# Side-chain edits in a nanobody against a Staphylococcaceae stress protein

The target is a stress protein from Staphylococcaceae.

Target sequence: MKIKLLSATILSTTLLLTACGGNEGKNDAQTEQKQKEVTIDTLIKSFDDKGLSVKDVKKMSHEDFGPAPMKSKEAKQFVVEKDMNARLFYYDNENDLKEMKKYYDQLGKESAMLFSHTYAKGKFLIQANGSIDEKVFKKYTDVMDKEIK

Starting nanobody, numbered sequentially along the chain: EVQLLESGGGLVQPGGSLRLSCAASGRTSSIALVGWFRQAPGKGREFVATILMVLPPPYYGDSVKGRFTISRDNSKNTAYLQMNSLRAEDTAVYYCAASPNAFIRPSDEGNWDYWGQGTQVTVSS

Predicted structure:
Amino acid sequence: MKIKLLSATILSTTLLLTACGGNEGKNDAQTEQKQKEVTIDTLIKSFDDKGLSVKDVKKMSHEDFGPAPMKSKEAKQFVVEKDMNARLFYYDNENDLKEMKKYYDQLGKESAMLFSHTYAKGKFLIQANGSIDEKVFKKYTDVMDKEIK
Amino acid sequence: EVQLLESGGGLVQPGGSLRLSCAASGRTSSIALVGWFRQAPGKGREFVATILMVLPPPYYGDSVKGRFTISRDNSKNTAYLQMNSLRAEDTAVYYCAASPNAFIRPSDEGNWDYWGQGTQVTVSS
Repeated sequence: MKIKLLSATILSTTLLLTACGGNEGKNDAQTEQKQKEVTIDTLIKSFDDKGLSVKDVKKMSHEDFGPAPMKSKEAKQFVVEKDMNARLFYYDNENDLKEMKKYYDQLGKESAMLFSHTYAKGKFLIQANGSIDEKVFKKYTDVMDKEIK
Repeated sequence: EVQLLESGGGLVQPGGSLRLSCAASGRTSSIALVGWFRQAPGKGREFVATILMVLPPPYYGDSVKGRFTISRDNSKNTAYLQMNSLRAEDTAVYYCAASPNAFIRPSDEGNWDYWGQGTQVTVSS
């Protein structure tokens, strides 16, 4: 019967979220405009909540990027499709982000084999294996657009 | 298929210099990274340096940073390792390696697809 499931669902939803009221401006005097802090981990969770693949999340170090101008404060890698990874970076310095994005984009300009998808929003950069379909990549960047103001 | 051939090894005194060469042949247009590893007797292979074929800068292992310089001449399909201020602990067989993938952890020898036969460097008084 349907009634027992409704009770459990309501409880689960309530516990899920810490979320406060949005900042869309609810009408009531009780409207609370507290934005969640956006981090690499909250973005990965948002990807997962939308059903996007974020398997095998791994913290990355400068050694993992070899010659790349790696100056991010934090970076994590995850699997999008078999043998096709994405990397998510956070920067204190917007110029360092732009330098890393330019590096990836220049590799793809020099050789089609070295192409990768890149997208920057705020202080975050995502880079993904170039064989990942553009429509799949867009699902990740759409989440970033919603979460990063 | 890519083939790599090292040369330039030899015997040198501490504080001396050597220049190693790695000539690539075959499908060299598919190479994204060229690197150097070394193996001292009884030890595993240690990452030394790598360079992209299409963009600077190079990348170095900590033990050689400041003393070794990797460079390339794309017109000759050749990478070079200039080794300065050599020490006894630099004694090893030096291997050239190459990968078609630029997005690898360079220190993991399993990430490299092509290997040369090695050239001996001996630093001894």

All structures described here are computed models, and the binding outcomes drawn from them are predictions rather than measurements.

## 1. Y59→G

The edit Y59→G in CDR2 is predicted to be strongly deleterious, so the starting design remains the parent sequence. The tyrosine lies against target G66 and P67, and without it the nanobody has no reliable placement. Glycine probably costs both this packing and some backbone rigidity.

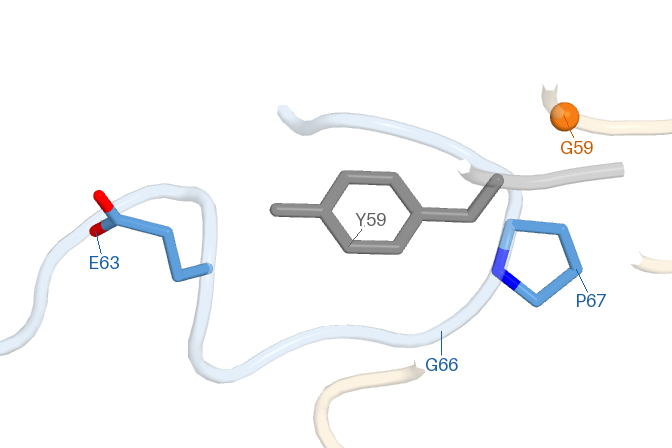
Y59→G beside target E63, G66 and P67, with the old side chain in gray, the new residue in orange and the target in blue. Each close-up shows one of several predicted models, with close polar atoms joined by dashes; only those that persist from model to model count as bonds in the text.

## 2. V54→A and P57→G

Together, V54→A and P57→G rank far lower than the parent sequence. In the parent's CDR2, V54 rests on target E110 and P57 only grazes target P67. The variant yields no credible complex, perhaps because it both trims a contact and loosens the loop.

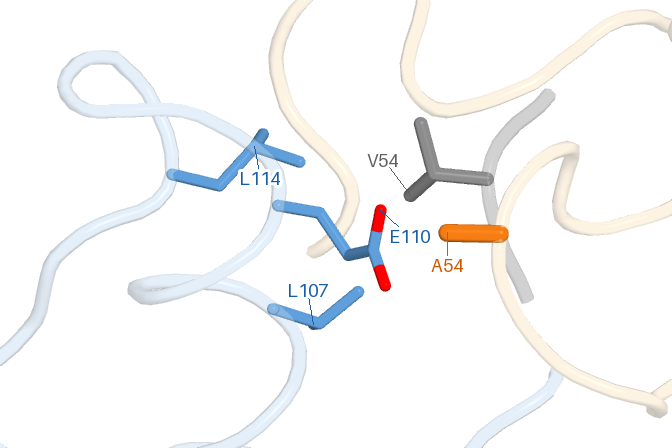
V54→A near target L107, E110 and L114.

## 3. P57→F

On its own, P57→F is computed to be favorable and enters the parent sequence. Where proline only brushes target P67, phenylalanine reaches Y103 on a target helix, while binder L55 loses its contact with that tyrosine. Packing between the aromatic rings plausibly outweighs the loss.

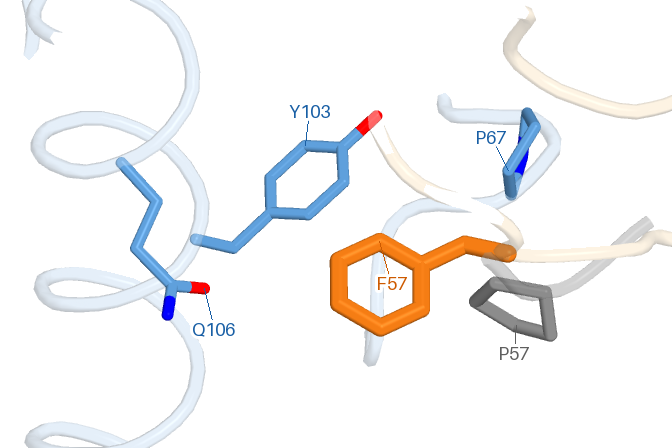
P57→F with target P67, Y103 and Q106.

## 4. F57→L and F103→W

The variant carrying F57→L and F103→W ranks far lower and is set aside. Leucine still meets target Y103. In CDR3, tryptophan keeps the phenylalanine's contacts with target Y104, L107 and L114, adding packing and a backbone hydrogen bond to target R87. These contacts do not explain the decline.

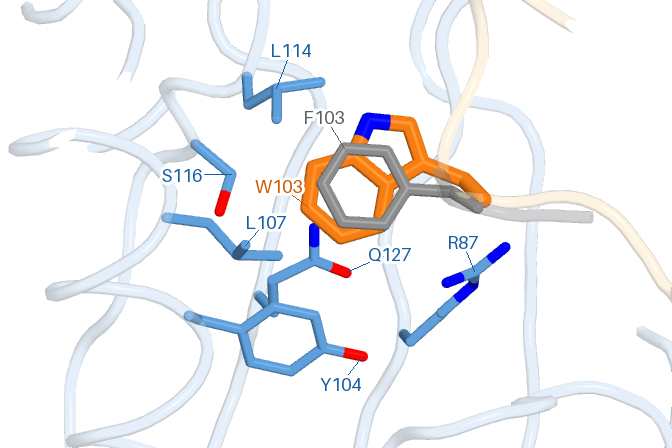
F103→W among target R87, Y104, L107 and L114.

## 5. T50→F and F57→M

Combining T50→F with F57→M is computed to be highly unfavorable. In the parent sequence, T50 of CDR2 sits against target P67 and F57 against target Y103, but the variant cannot be placed with confidence. A phenyl ring may be too bulky for the threonine's space, although the methionine could also contribute.

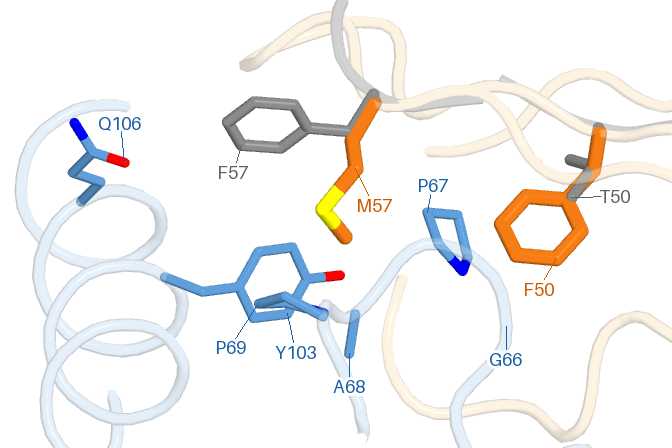
T50→F and F57→M overlaid on the parent's pose, near target G66, P67, P69 and Y103.

## 6. L52→E and F103→P

A large drop in rank follows L52→E and F103→P. Binder L52 normally lies among target P67, Y103 and L107, and binder F103 also touches that leucine. No dependable binding mode emerges, possibly because glutamate brings charge into a nonpolar patch while proline removes an aromatic ring and constrains CDR3.

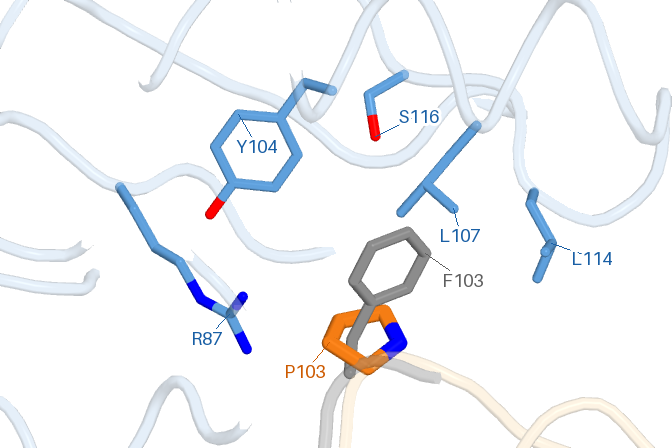
F103→P overlaid on the parent's pose, with target R87, Y104, L107 and L114.

## 7. L55→G and S107→E

The pair L55→G and S107→E is predicted to be markedly deleterious. In the parent sequence, L55 covers helical target residues Q106, L107 and E110, whereas S107 in CDR3 makes no persistent contact. Lost leucine packing is the simpler explanation, but the variant's position is uncertain and neither edit is tested alone.

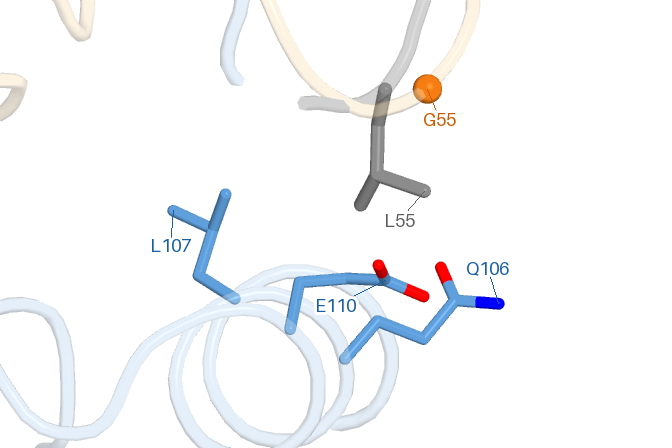
L55→G superimposed on the parent's pose, beside target Q106, L107 and E110.

## 8. F57→P and D108→N

With F57→P and D108→N, the design ranks far lower. The restored proline again skims target P67, and binder L55 returns to target Y103. Binder residue 108 has no stable contact in either form. Reversing the edit of variant 3 probably explains at least part of the decline.

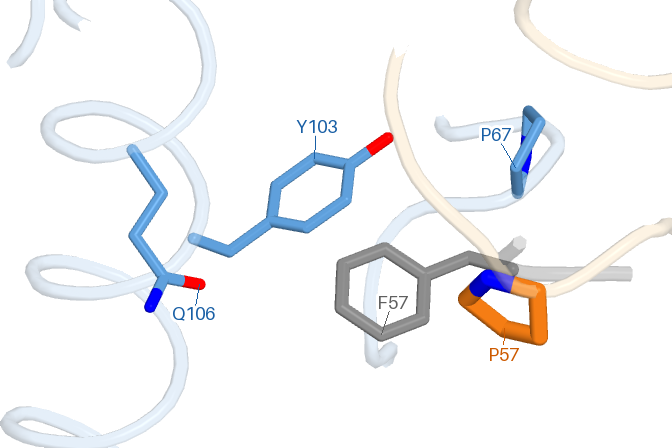
F57→P near target P67, Y103 and Q106.

## 9. L52→S and F57→P

Pairing L52→S with F57→P is computed to be very unfavorable. The proline removes the ring that meets target Y103, and serine is probably too small and polar to replace leucine among target P67, Y103 and L107. The model finds no convincing arrangement of the two proteins.

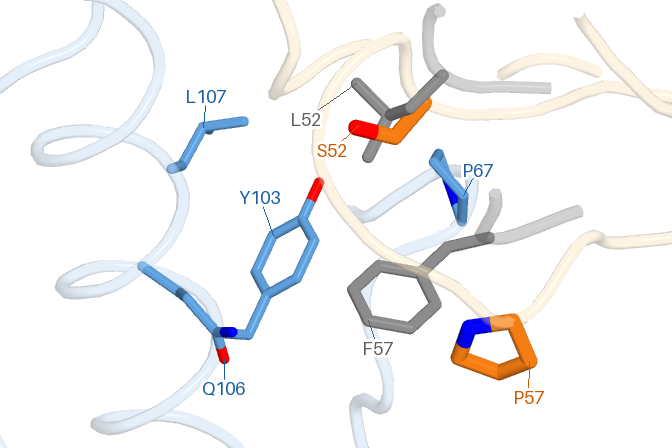
L52→S and F57→P with target P67, Y103, Q106 and L107.

## 10. F57→D and Y59→L

The edits F57→D and Y59→L rank far below the parent sequence. They replace the aromatic side chains lying on target Y103 and on target G66 and P67, respectively. The variant has no trustworthy pose, so the cost of the new charge cannot be separated from that of altered packing.

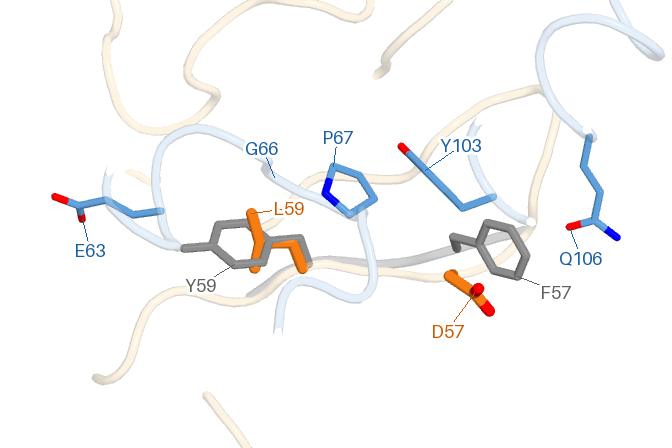
F57→D and Y59→L overlaid on the parent's pose, near target G66, P67 and Y103.

## 11. Y59→R

The single edit Y59→R is predicted to be severely deleterious. As with glycine here, the nanobody loses its well-defined placement. Target G66 and P67 offer a compact, uncharged surface, which probably suits the tyrosine ring better than a flexible, charged arginine.

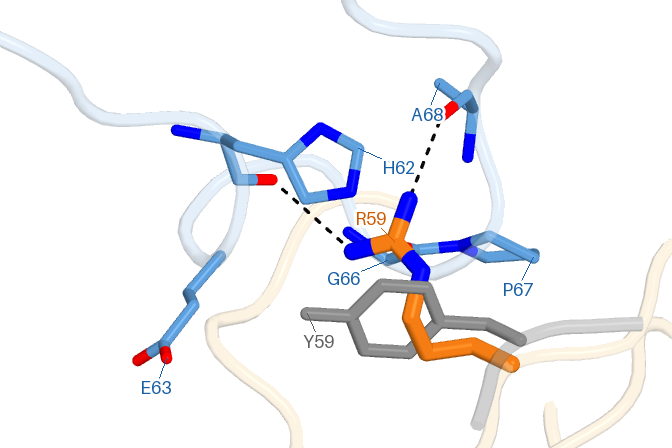
Y59→R beside target H62, E63, G66, P67 and A68.

## 12. L33→I and Y59→G

Introducing L33→I with Y59→G lowers the rank sharply. Both L33, in CDR1, and Y59 touch target P67 in the parent sequence, while the variant's contacts cannot be assigned reliably. Variant 1 suggests that the glycine is enough to explain the result, leaving the effect of isoleucine unknown.

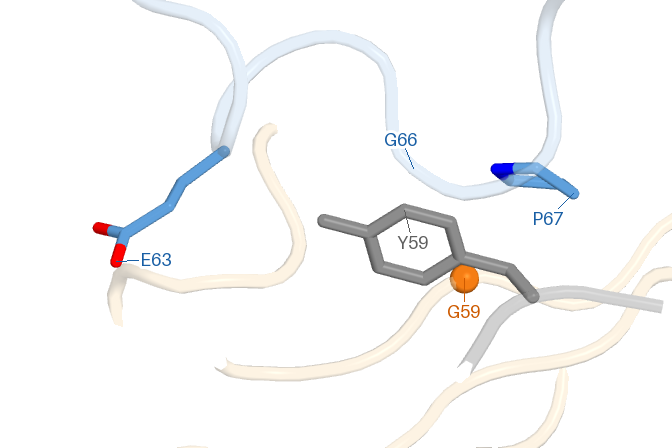
Y59→G with target E63, G66 and P67.

## 13. F57→N and F103→D

The combination of F57→N and F103→D is predicted to be beneficial and becomes the parent sequence. Asparagine keeps the contact with target Y103 and also lies against target P67. Aspartate gives up the phenylalanine's packing on target L107 and L114 and settles among target F65, R87 and Y104, forming a salt bridge with R87 and a hydrogen bond to Y104.

Nearby, binder I104 gains main-chain hydrogen bonds to the backbone of target D64 and G66. Binder L55 exchanges target E110 for Y103, and binder T50 loses target P67. Charge pairing and backbone bonding plausibly more than repay the lost nonpolar contact, although neither edit can be credited alone.

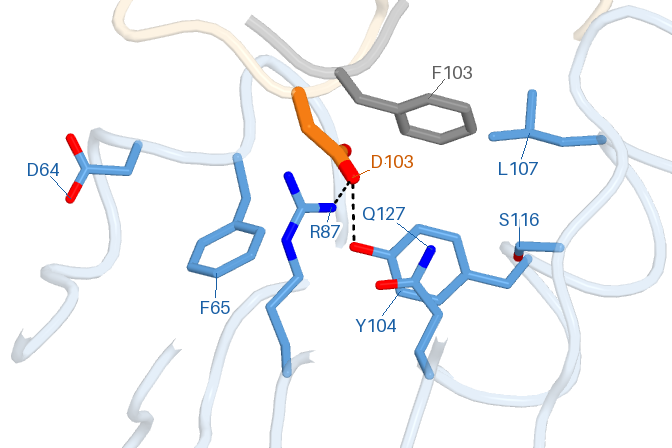
F103→D among target D64, F65, R87, Y104 and L107.

## 14. D103→R

Reversing the charge with D103→R is computed to be strongly unfavorable. Arginine makes a hydrogen bond to the backbone of target L114, but it puts a positive charge beside target R87 in place of the salt bridge. The bond to target Y104 and the backbone bonds of binder I104 also disappear. This isolated edit supports the inference that the aspartate helps anchor CDR3.

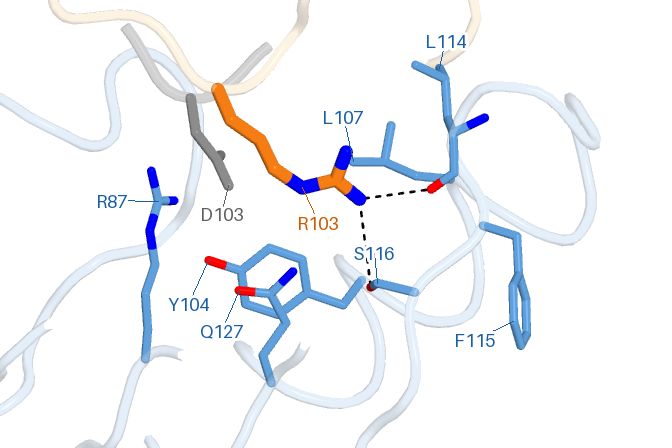
D103→R near target R87, Y104, L107 and L114.

## 15. I104→T and R105→Y

The variant with I104→T and R105→Y ranks much lower. In the parent sequence, I104 bonds to the target backbone, while R105 lies along target E63 and D64, with a salt bridge to D64 and a hydrogen bond to target S61. The variant gives no reliable complex. Threonine could in principle keep the backbone bonds, whereas tyrosine cannot form the salt bridge, making the lost charge a plausible but unproven cause.

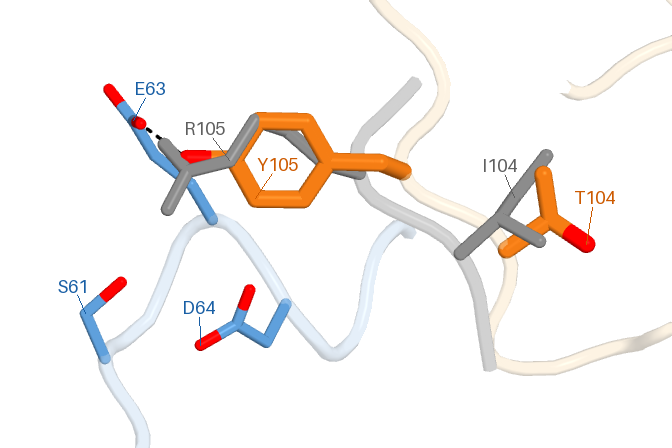
I104→T and R105→Y beside target S61, E63 and D64.

## 16. L52→K and D103→G

Taken together, L52→K and D103→G are predicted to be highly deleterious, and the parent sequence stands. Lysine introduces charge where leucine meets target P67, Y103 and L107, and glycine removes the carboxylate that engages target R87 and Y104. Either could explain why the variant finds no settled position.

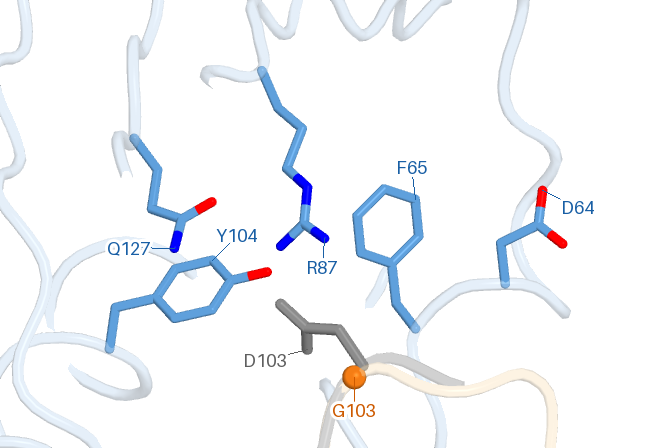
D103→G superimposed on the parent's pose, with target F65, R87 and Y104.

## 17. P58→A and Y59→L

With P58→A and Y59→L, the design ranks higher, and both edits are kept. Alanine, like the proline before it, only grazes target P67, and leucine preserves the tyrosine's packing on that residue. Binder N57 gains a hydrogen bond to the backbone of target P67, perhaps through a small adjustment of CDR2. Because Y59→L also occurs in the much lower-ranked variant 10, its value may depend on its neighbors, and neither edit is isolated here.

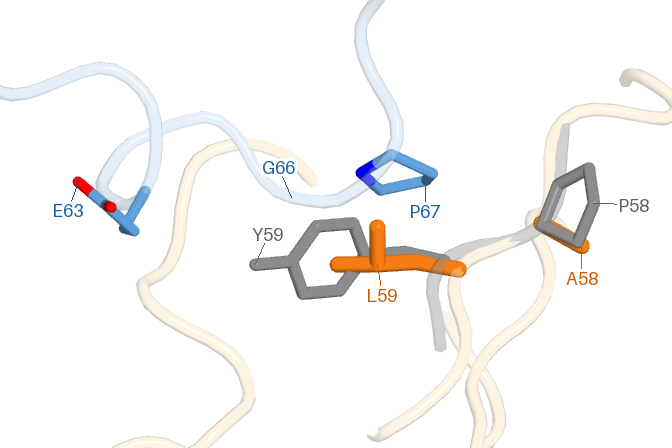
P58→A and Y59→L near target E63, G66 and P67.

## The final design and what the predictions favor

Variant 17 is the best design overall and ranks far higher than the start, from which it differs by P57→N, P58→A, Y59→L and F103→D. Its interface is modelled with confidence.

Final sequence: EVQLLESGGGLVQPGGSLRLSCAASGRTSSIALVGWFRQAPGKGREFVATILMVLPNALYGDSVKGRFTISRDNSKNTAYLQMNSLRAEDTAVYYCAASPNADIRPSDEGNWDYWGQGTQVTVSS

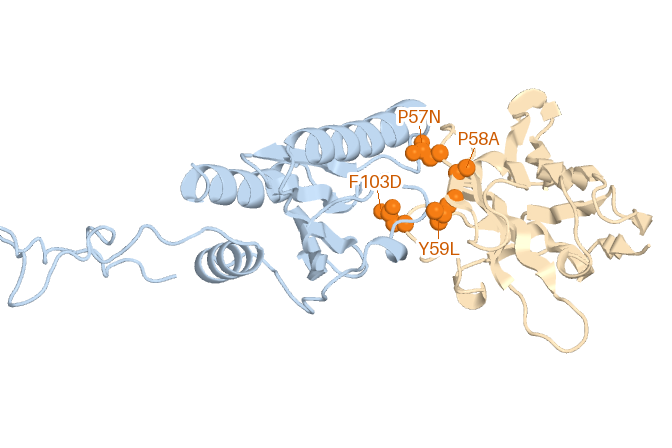
The final complex, with the target in pale blue, the binder in pale orange and side chains that differ from the start as orange spheres.

The predictions favor a binder that surrounds target P67 and covers the neighboring helix with mostly nonpolar side chains. Binder L33, L52 and L59 meet the proline, L52 and L55 cover target Y103 and L107, and A32 and V54 reach target L114 and E110. Binder position 59 suits tyrosine or, alongside N57 and A58, leucine. At position 57, phenylalanine improves on proline, while the best design uses an asparagine that both packs and hydrogen bonds.

In CDR3, the predictions favor complementary charges: aspartate at 103 facing target R87 and Y104, and arginine at 105 facing target D64. Between them, the backbone of binder residue 104 pairs with target D64 and G66.

The clearest things to avoid are glycine or arginine at binder position 59 and a positive charge at 103. Polar or charged residues at 52, a bulky ring at 50, glycine at 55 and loss of the arginine at 105 also appear unfavorable, although that evidence comes only from paired edits.